# Mutations of a Helical Minibinder Against Guanylate Kinase

The target is guanylate kinase from an unclassified member of the Elusimicrobiota.

Target sequence: MKNKGLLIVISAPSGAGKSTLCDTIIARNRNFRRSISCTTRPPRPGEKNGRDYYFLSKQKFQSLIRSGGLVEWAVVHGNYYGTPKAPLKKNIALGRDVILNIDVQGGFSVKKHFNNSVLIFVMAPSFKDLEKRLKGRGQDSEEVIRRRLLNAKNEIACLKKYEYLVINDKLNRAALEIEAIILAEHRRVRNISNTSFKK

Starting binder design: GEERRRRRERMRELRREYREARRAYREARRALRRAERASRRSPDDPSLRDLYLEAFRDYLRQRPPIYLAMYLWLIELLAQ

This is the structural model for those sequences.
């Protein structure tokens, strides 16, 4: 029996090691696929269409926007970048798990379009260090306090909407946690399907 | 005044929410350890492996509520 694949959104603040973590889990699991973005940027030497990006004309990209063919998109340095829906749907139907290494806003958009997607937020600070901050008081400058408040507000939005939090203290352990989440989500989805439509 | 009283009440609520989230996390961790030990005693039993995996998922799902409670508490503390 062939089970559908899952969409796995991995989001992290800058410097949390997200790209290395995604590369690691994809290299370790043959059933995983990296999401390939669309862009209007011309290919660089060595880049291949359908491998590194789907390289599109501006007109074709705009056509995808109008038709709702993208789950999310943005303009970066004068070029369009976006996540196409059709390859995600195709990989899921083939039983492949798709890893989307995207920002938090992109993750919210994916969840909106694919309610069975799995949202994983990756953070650097350890649980113990955060607890220590809450229990103790330091003599901190006004600028340090302001920066902490801004960071906290940004992370609150993620913690309210993301289903899982992985602490990337050690790469291999973080990778194992993500792999365990994906496996457990496959078992959960299979069990719901079997029990919900018994006839 | 009234503003200070409301802030104190909010701080008490956030501490309670944190303690509840921490309790749930510790309980999920203990359940995970029990499921792990059971799976080790019968390593070829797929039912015990599935229970261990579900306990692992439940444990990891308890992290966002703890961090959320800590961040809301931090915001109230630093706003003083």
């Amino acid at each position: 029996m062939k089970n559908k694949g899952l969409l796995i959104v991995i989001s992290a603040p800058s410097g949390a090691g997200k790209s290395t973590l995604c590369d690691t889990i994809i290299a370790r699991n043959r059933n995983f696929r990296r999401s390939i973005s669309c862009t209007t940027r011309p290919p660089r030497p060595g880049e291949k269409n359908g491998r590194d990006y789907y390289f599109l004309s501006k007109q074709k990209f705009q056509s995808l926007i109008r038709s709702g063919g993208l789950v999310e998109w943005a303009v970066v340095h004068g070029n369009y970048y976006g996540t196409p829906k059709a390859p995600l749907k195709k990989n899921i139907a083939l039983g492949r798990d798709v890893i989307l290494n995207i920002d938090v806003q992109g993750g919210f958009s994916v969840k909106k379009h694919f309610n069975n997607s799995v949202l994983i937020f990756v953070m650097a600070p350890s649980f113990k260090d955060l607890e220590k901050r809450l229990k103790g008081r330091g003599q901190d400058s006004e600028e340090v306090i302001r920066r902490r408040l801004l960071n906290a507000k940004n992370e609150i939005a993620c913690l309210k909407k993301y289903e899982y939090l992985v602490i990337n203290d050690k790469l291999n352990r973080a990778a194992l946690e993500i792999e365990a989440i994906i496996l457990a989500e496959h078992r959960r989805v299979r069990n719901i399907s079997n029990t919900s439509f018994k006839k | 005044g009234e503003e200070r009283r409301r802030r104190r009440e909010r701080m008490r609520e956030l501490r309670r929410e944190y303690r509840e989230a921490r309790r749930a996390y510790r309980e999920a961790r203990r359940a995970l350890r029990r499921a792990e030990r059971a799976s080790r005693r019968s390593p070829d039993d797929p039912s015990l492996r599935d229970l261990y995996l579900e306990a692992f998922r439940d444990y990891l799902r308890q992290r966002p509520p703890i961090y959320l409670a800590m961040y809301l508490w931090l915001i109230e503390l630093l706003a003083q």

The structures here are predicted, and the binding outcomes rest on interface scores computed from them, not on measurement.

## E54M and R61Y

The first candidate carries E54M and R61Y, both in the binder's second helix. It scores above the starting design in the prediction and becomes the working design. E54 makes no lasting contact, whereas M54 rests against the target's A184 and R187. R61 already lies on the target's Y164, and Y61 adds E163. The likely gain is extra nonpolar and aromatic contact, though the two mutations are not separated.

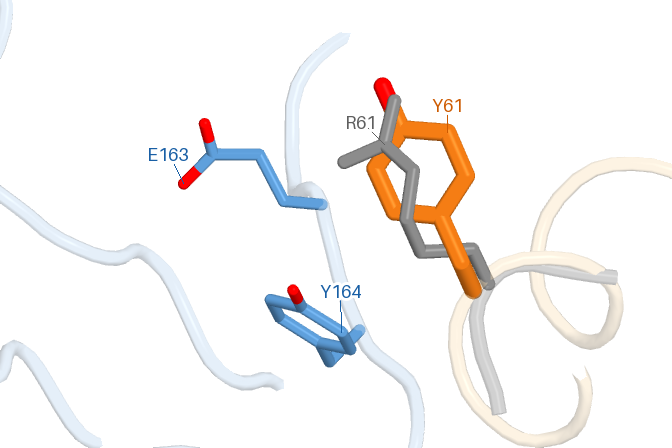
Close-up of R61Y, with the old side chain in gray, the new one in orange and the target's E163 and Y164 in blue. These views use one predicted model apiece and draw its polar contacts as dashes; a bond that most other predictions lack is treated as absent in the text.

## L53M and Q80M

L53M lies in helix 2 and Q80M in the loop at the binder's C-terminus. In the prediction this candidate comes out behind the working design, which is kept. M53 touches the same target residues as L53 did: A180, L183 and A184. Q80 only grazes the target's R146, and M80 loses even that. These contacts hardly account for the result.

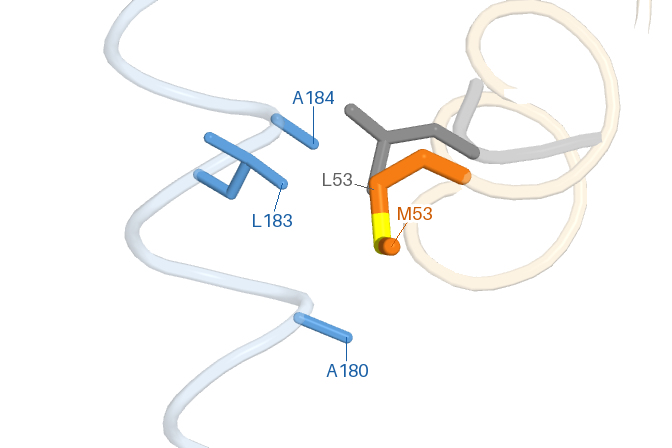
Close-up of L53M beside the target's A180, L183 and A184.

## R22Y, R63L and L68I

This candidate combines R22Y in helix 1 with R63L and L68I in helix 2. Its predicted score falls far below that of the working design, which stands. R63 forms a salt bridge with the target's E177 and hydrogen-bonds to the backbone of its L165; L63 keeps only the contact with L165. I68 still covers the target's L159 and K160, as L68 did, and Y22 finds no lasting partner. The lost charge pairing at position 63 is a plausible cause, but the three mutations arrive together.

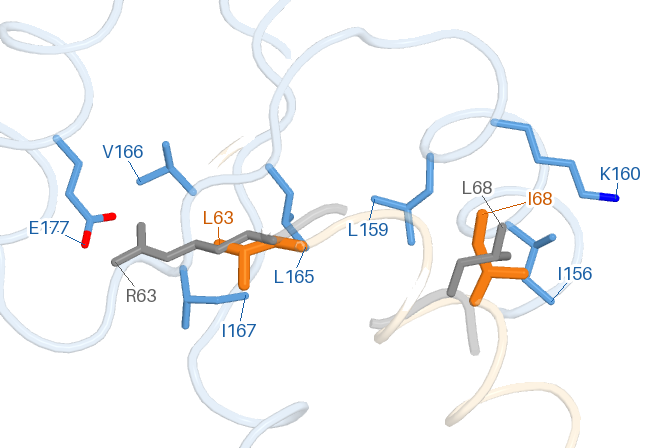
Close-up of R63L and L68I with the target's I156, L159, K160, L165, V166, I167 and E177.

## Y67V and M70Y

Y67V and M70Y both sit in helix 2. The candidate scores below the working design in the prediction and is not carried forward. Y67 spans the target's M123, F127, L159, L165 and I167, while the smaller V67 reaches only F127 and L159. M70 meets the target's F127, L130, E131 and L134; Y70 keeps L130 alone. The shortfall probably reflects this lost nonpolar contact, with neither mutation singled out.

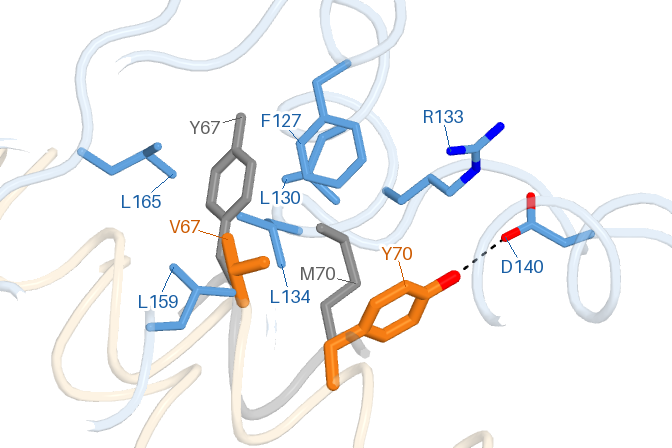
Close-up of Y67V and M70Y with the target's F127, L130, R133, L134, D140, L159 and L165.

## Y67D and W73L

Here Y67D is paired with W73L, again in helix 2. The candidate lands far behind in the prediction, so the working design is unchanged. Y67 sits among the nonpolar target residues listed above, and W73 lies against the target's L134. No reliable arrangement emerges for the new pair, so their contacts cannot be read. A negative charge suits such a nonpolar patch poorly, which may explain part of the drop.

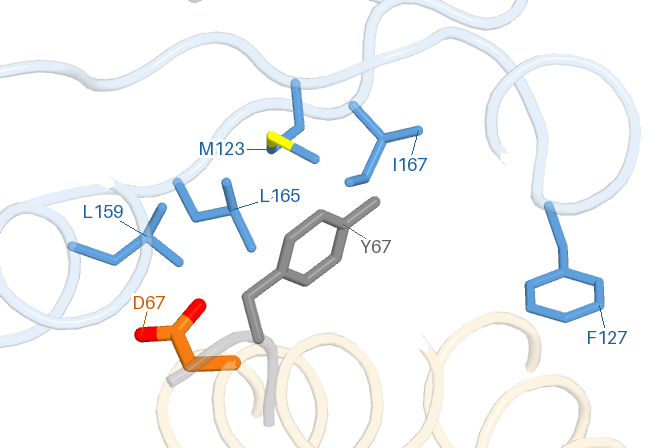
Close-up of Y67D with the target's M123, F127, L159, L165 and I167.

## L60M and A79M

L60M falls midway along helix 2 and A79M near its end. The prediction puts this candidate level with the working design, which is retained. L60 touches the target's E177 and I181; M60 touches both and Y164 as well. At position 79, either side chain merely grazes the target. Exchanging one flexible nonpolar side chain for another appears to change little here.

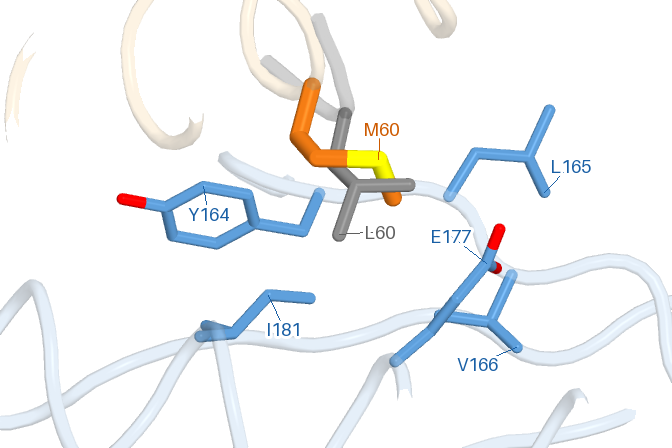
Close-up of L60M with the target's Y164, L165, V166, E177 and I181.

## Y18K and L53V

Y18K changes helix 1 and L53V changes helix 2. This candidate comes out behind in the prediction, and the working design stays in place. Y18 hydrogen-bonds to the target's E131, but K18 makes no steady contact despite its opposite charge. V53 keeps the target's L183 and A184 and gives up A180. Lost polar and nonpolar contacts may both contribute.

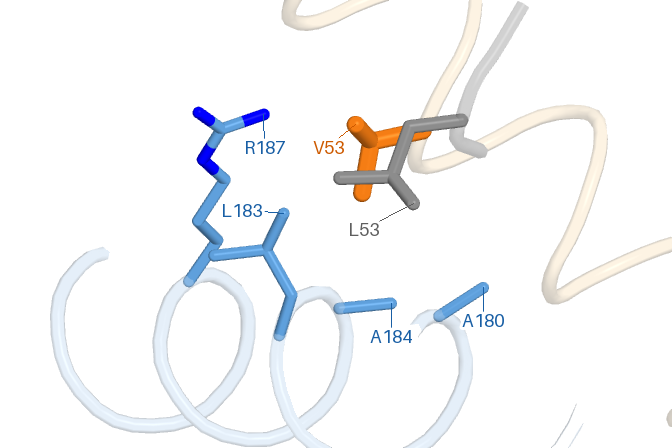
Close-up of L53V with the target's A180, L183, A184 and R187.

## R57A and Y67R

Both mutations, R57A and Y67R, are in helix 2. The candidate's predicted score is far below the working design's, and it is set aside. R57 pairs with the target's E185, hydrogen-bonds to its Y164 and also covers A184, all despite the like charge of R188 nearby. Y67 fills the nonpolar patch around the target's F127 and L165. The model gives no dependable placement for either replacement. Alanine cannot supply R57's charge, and arginine brings charge to a nonpolar patch, so either could be costly.

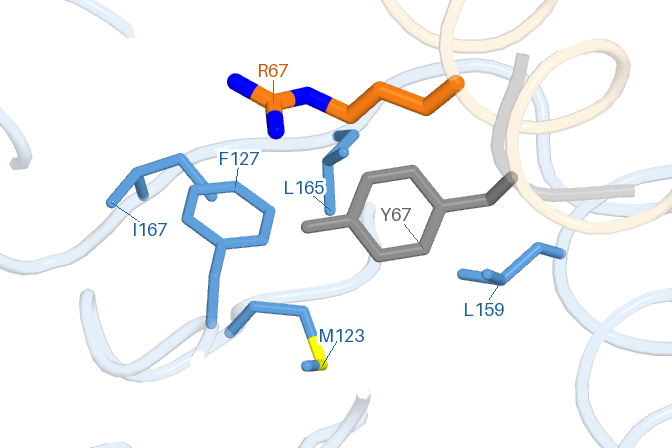
Close-up of Y67R with the target's M123, F127, L159, L165 and I167.

## F56R and L68A

F56R and L68A alter two more helix 2 positions. The candidate scores below the working design in the prediction and is dropped. F56 lies against the target's E177 and A180, which R56 only skims. L68 covers the target's L159 and K160, while A68 retains K160 alone. Reduced side-chain contact at both positions is the likeliest reason.

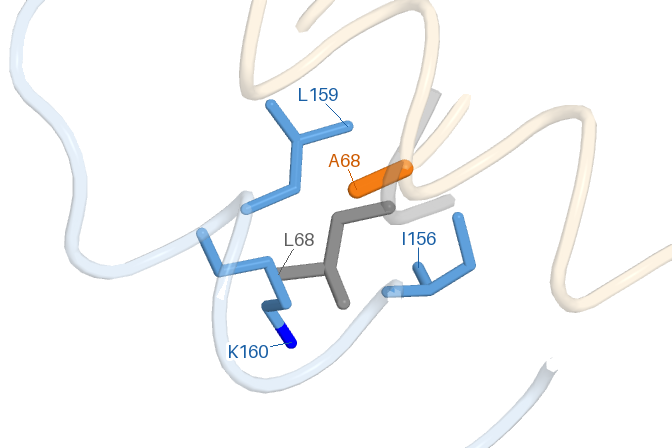
Close-up of L68A with the target's I156, L159 and K160.

## Y18R, R63L and Y71V

This candidate joins Y18R in helix 1 to R63L and Y71V in helix 2. It trails the working design by a wide margin in the prediction, and nothing is carried forward. Y18 hydrogen-bonds to the target's E131, R63 forms its salt bridge with E177, and Y71 touches L130, A152, E155 and I156 while hydrogen-bonding to E155. The replacements have no trustworthy modelled position. Valine can form neither the charge pair of R63 nor the side-chain hydrogen bond of Y71, a likely handicap.

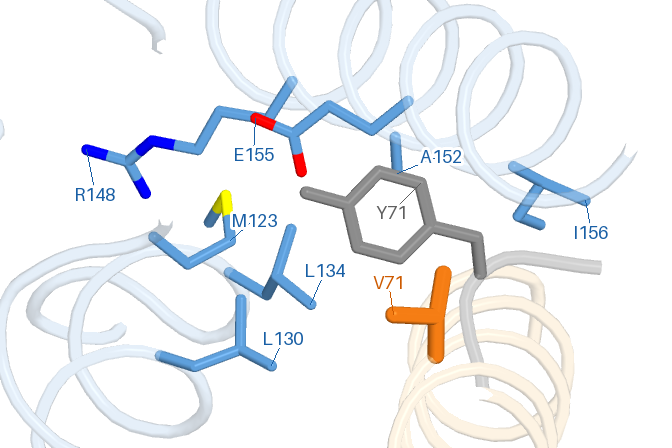
Close-up of Y71V with the target's M123, L130, L134, R148, A152, E155 and I156.

## R63K and L68K

R63K and L68K place two lysines in helix 2. In the prediction the candidate comes out far behind, leaving the working design as it is. R63 holds the target's E177 and the backbone of L165, and L68 rests on L159 and K160. The new contacts are not resolved with any confidence. K63 preserves the positive charge, but K68 sets a second one beside the target's K160, where repulsion is a reasonable suspicion.

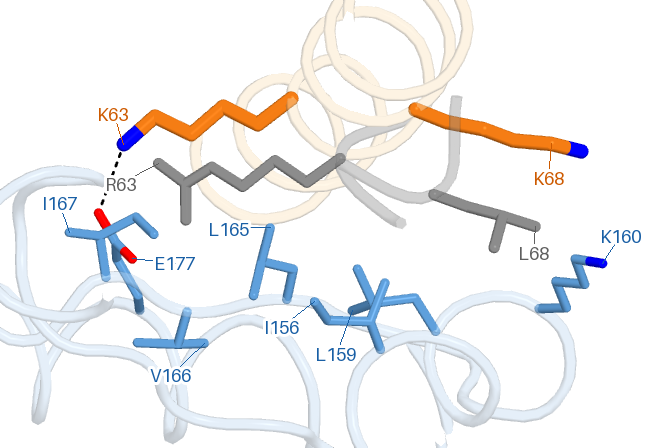
Close-up of R63K and L68K with the target's I156, L159, K160, L165, V166, I167 and E177.

## D50N and A79S

D50N lies near the start of helix 2 and A79S near its end. The predicted score drops far below that of the working design, which remains. D50 forms a salt bridge with the target's R187; N50 replaces it with a hydrogen bond. A79 only grazes the target's R146, and S79 does not touch it steadily. Losing the negative charge opposite R187 may matter most.

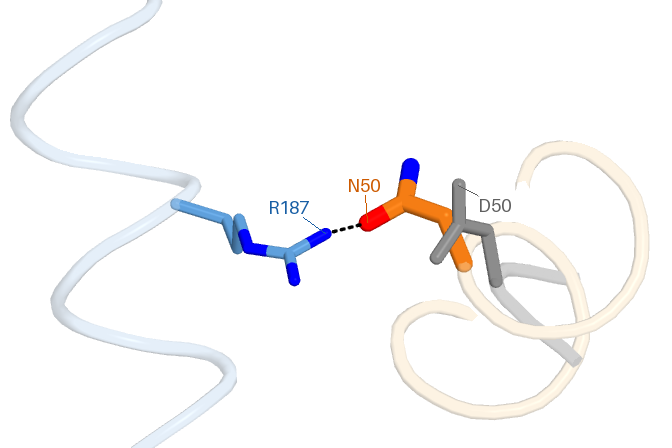
Close-up of D50N with the target's R187.

## Y18F, M70Q and A79K

Y18F in helix 1 is combined with M70Q and A79K in helix 2. This candidate, too, falls far short of the working design in the prediction and is left behind. F18 lacks the hydroxyl of Y18, and the hydrogen bond to the target's E131 disappears. M70 covers the target's F127, L130, E131 and L134, whereas Q70 just skims E131. K79 gains no steady contact. A polar side chain in place of M70 probably suits this largely nonpolar surface less well.

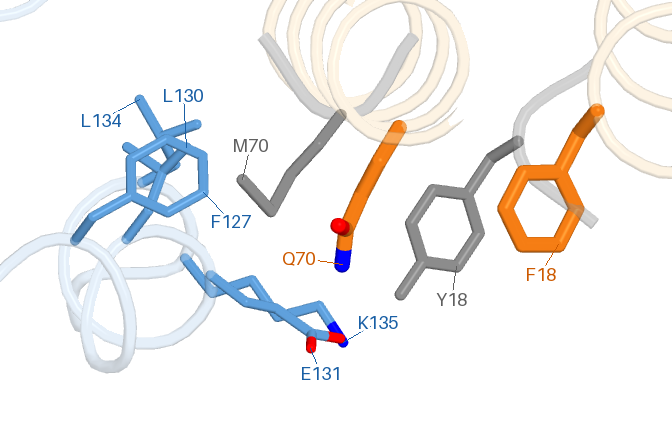
Close-up of M70Q and Y18F with the target's F127, L130, E131, L134 and K135.

## F56T and Y61R

F56T and Y61R are both in helix 2, the second restoring the starting residue. The candidate scores above the working design in the prediction and replaces it. T56 only grazes the target's A180, where F56 also covered E177. R61 keeps Y164 but loses E163. Contacts shrink at both positions, so they do not explain the gain.

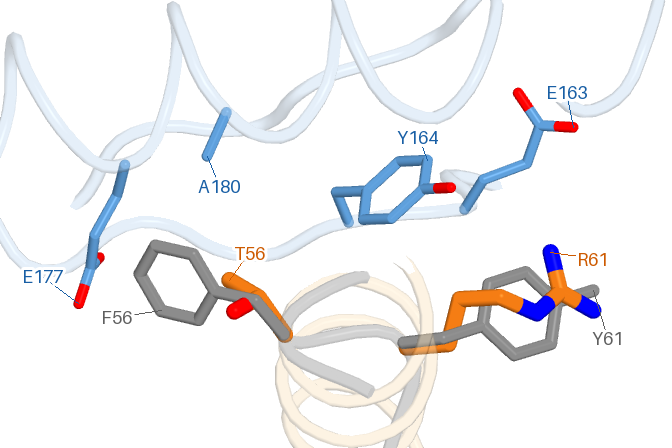
Close-up of Y61R and F56T with the target's E163, Y164, E177 and A180.

## D50E, R57M and R63E

Three charged helix 2 residues change here: D50E, R57M and R63E. The candidate comes out far behind in the prediction, and the working design holds. E50 keeps the salt bridge with the target's R187. M57 touches Y164, A180, I181 and A184 but loses the pairing with E185. E63 now brings its negative charge close to the target's E177, so repulsion there is a likely contributor.

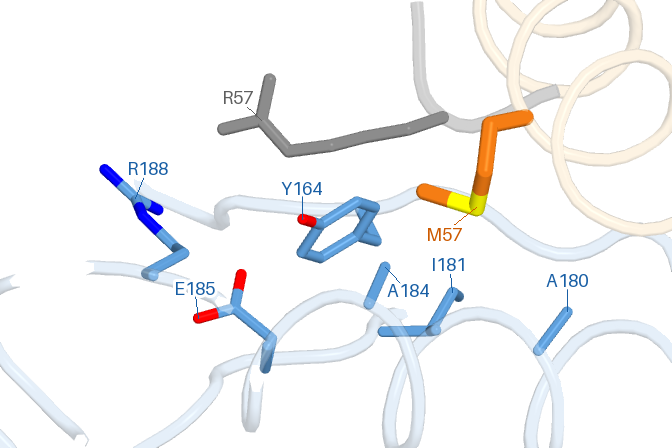
Close-up of R57M with the target's Y164, A180, I181, A184, E185 and R188.

## L53F, L60N and L74D

L53F, L60N and L74D replace three leucines in helix 2. This candidate scores above the working design in the prediction and takes its place. F53 rests on the target's A180 and L183, losing A184. N60 keeps Y164 and I181, and its backbone hydrogen-bonds with that of L165. L74 covers five target residues, including L130 and L149, while D74 only brushes S126, F127 and K128. The binder also shifts on the target, and its E36 now pairs with R173. The gain may come from the new placement; no single mutation can be credited.

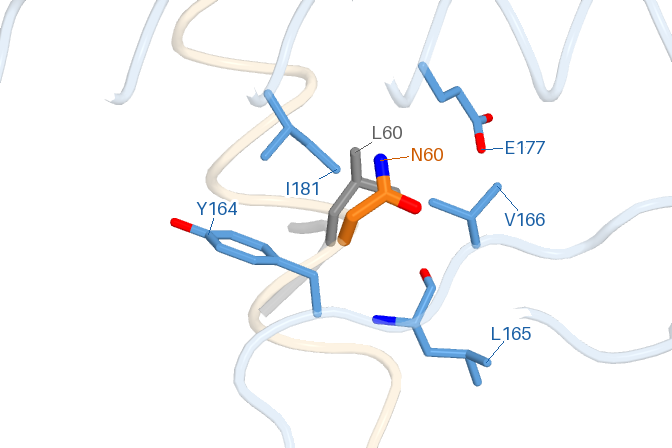
Close-up of L60N with the target's Y164, L165, V166, E177 and I181.

This last candidate is the overall best, predicted to score far above the starting design. It differs by E54M, L53F, F56T, L60N and L74D.

Final design: GEERRRRRERMRELRREYREARRAYREARRALRRAERASRRSPDDPSLRDLYFMATRDYNRQRPPIYLAMYLWDIELLAQ

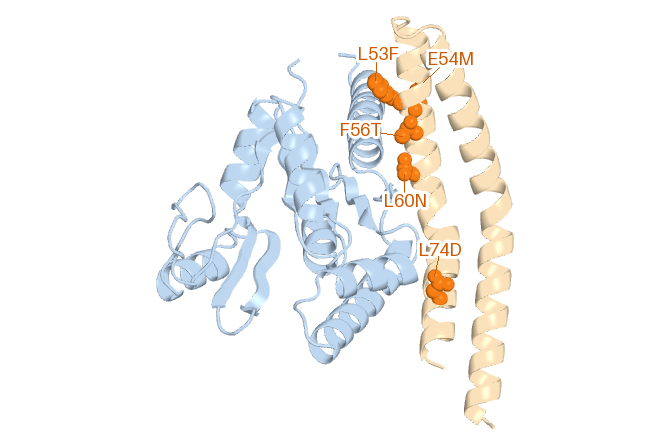
The whole final complex, with the target in pale blue, the binder in pale orange and the side chains that differ from the start as orange spheres.

## What this target wants from a binder

The predictions favor a second helix that combines matched charges with a nonpolar face. D50 faces the target's R187, R57 faces E185 and R63 faces E177. Every candidate that changes one of these three scores far below the working design, though always with other mutations present. Charge alone may not suffice: D50E and R63K both keep it and still sit in candidates that fall far behind.

Y67, L68 and Y71 line the nonpolar part of the interface, around the target's M123, I156, L159, L165 and I167. Here the predictions favor keeping the large aromatic residues and the leucine. Valine, aspartate and arginine at 67, isoleucine, alanine and lysine at 68, and valine at 71 all belong to candidates that come out behind. M70 also looks better kept than changed to tyrosine or glutamine, although it makes no listed contact in the final model. The same caution applies to Y18, whose three replacements all come with lower scores.

Other positions are more forgiving. Position 53 accepts phenylalanine in the best design, while methionine and valine appear in weaker candidates. Position 60 accepts methionine or asparagine, position 56 accepts threonine, and position 61 appears as both arginine and tyrosine in improved designs. L74D shows that a nonpolar contact can be given up when the whole binder resettles, but its own effect is unknown. What the predictions most clearly disfavor is placing charge in the nonpolar patch or like charges face to face, as with R63E near the target's E177.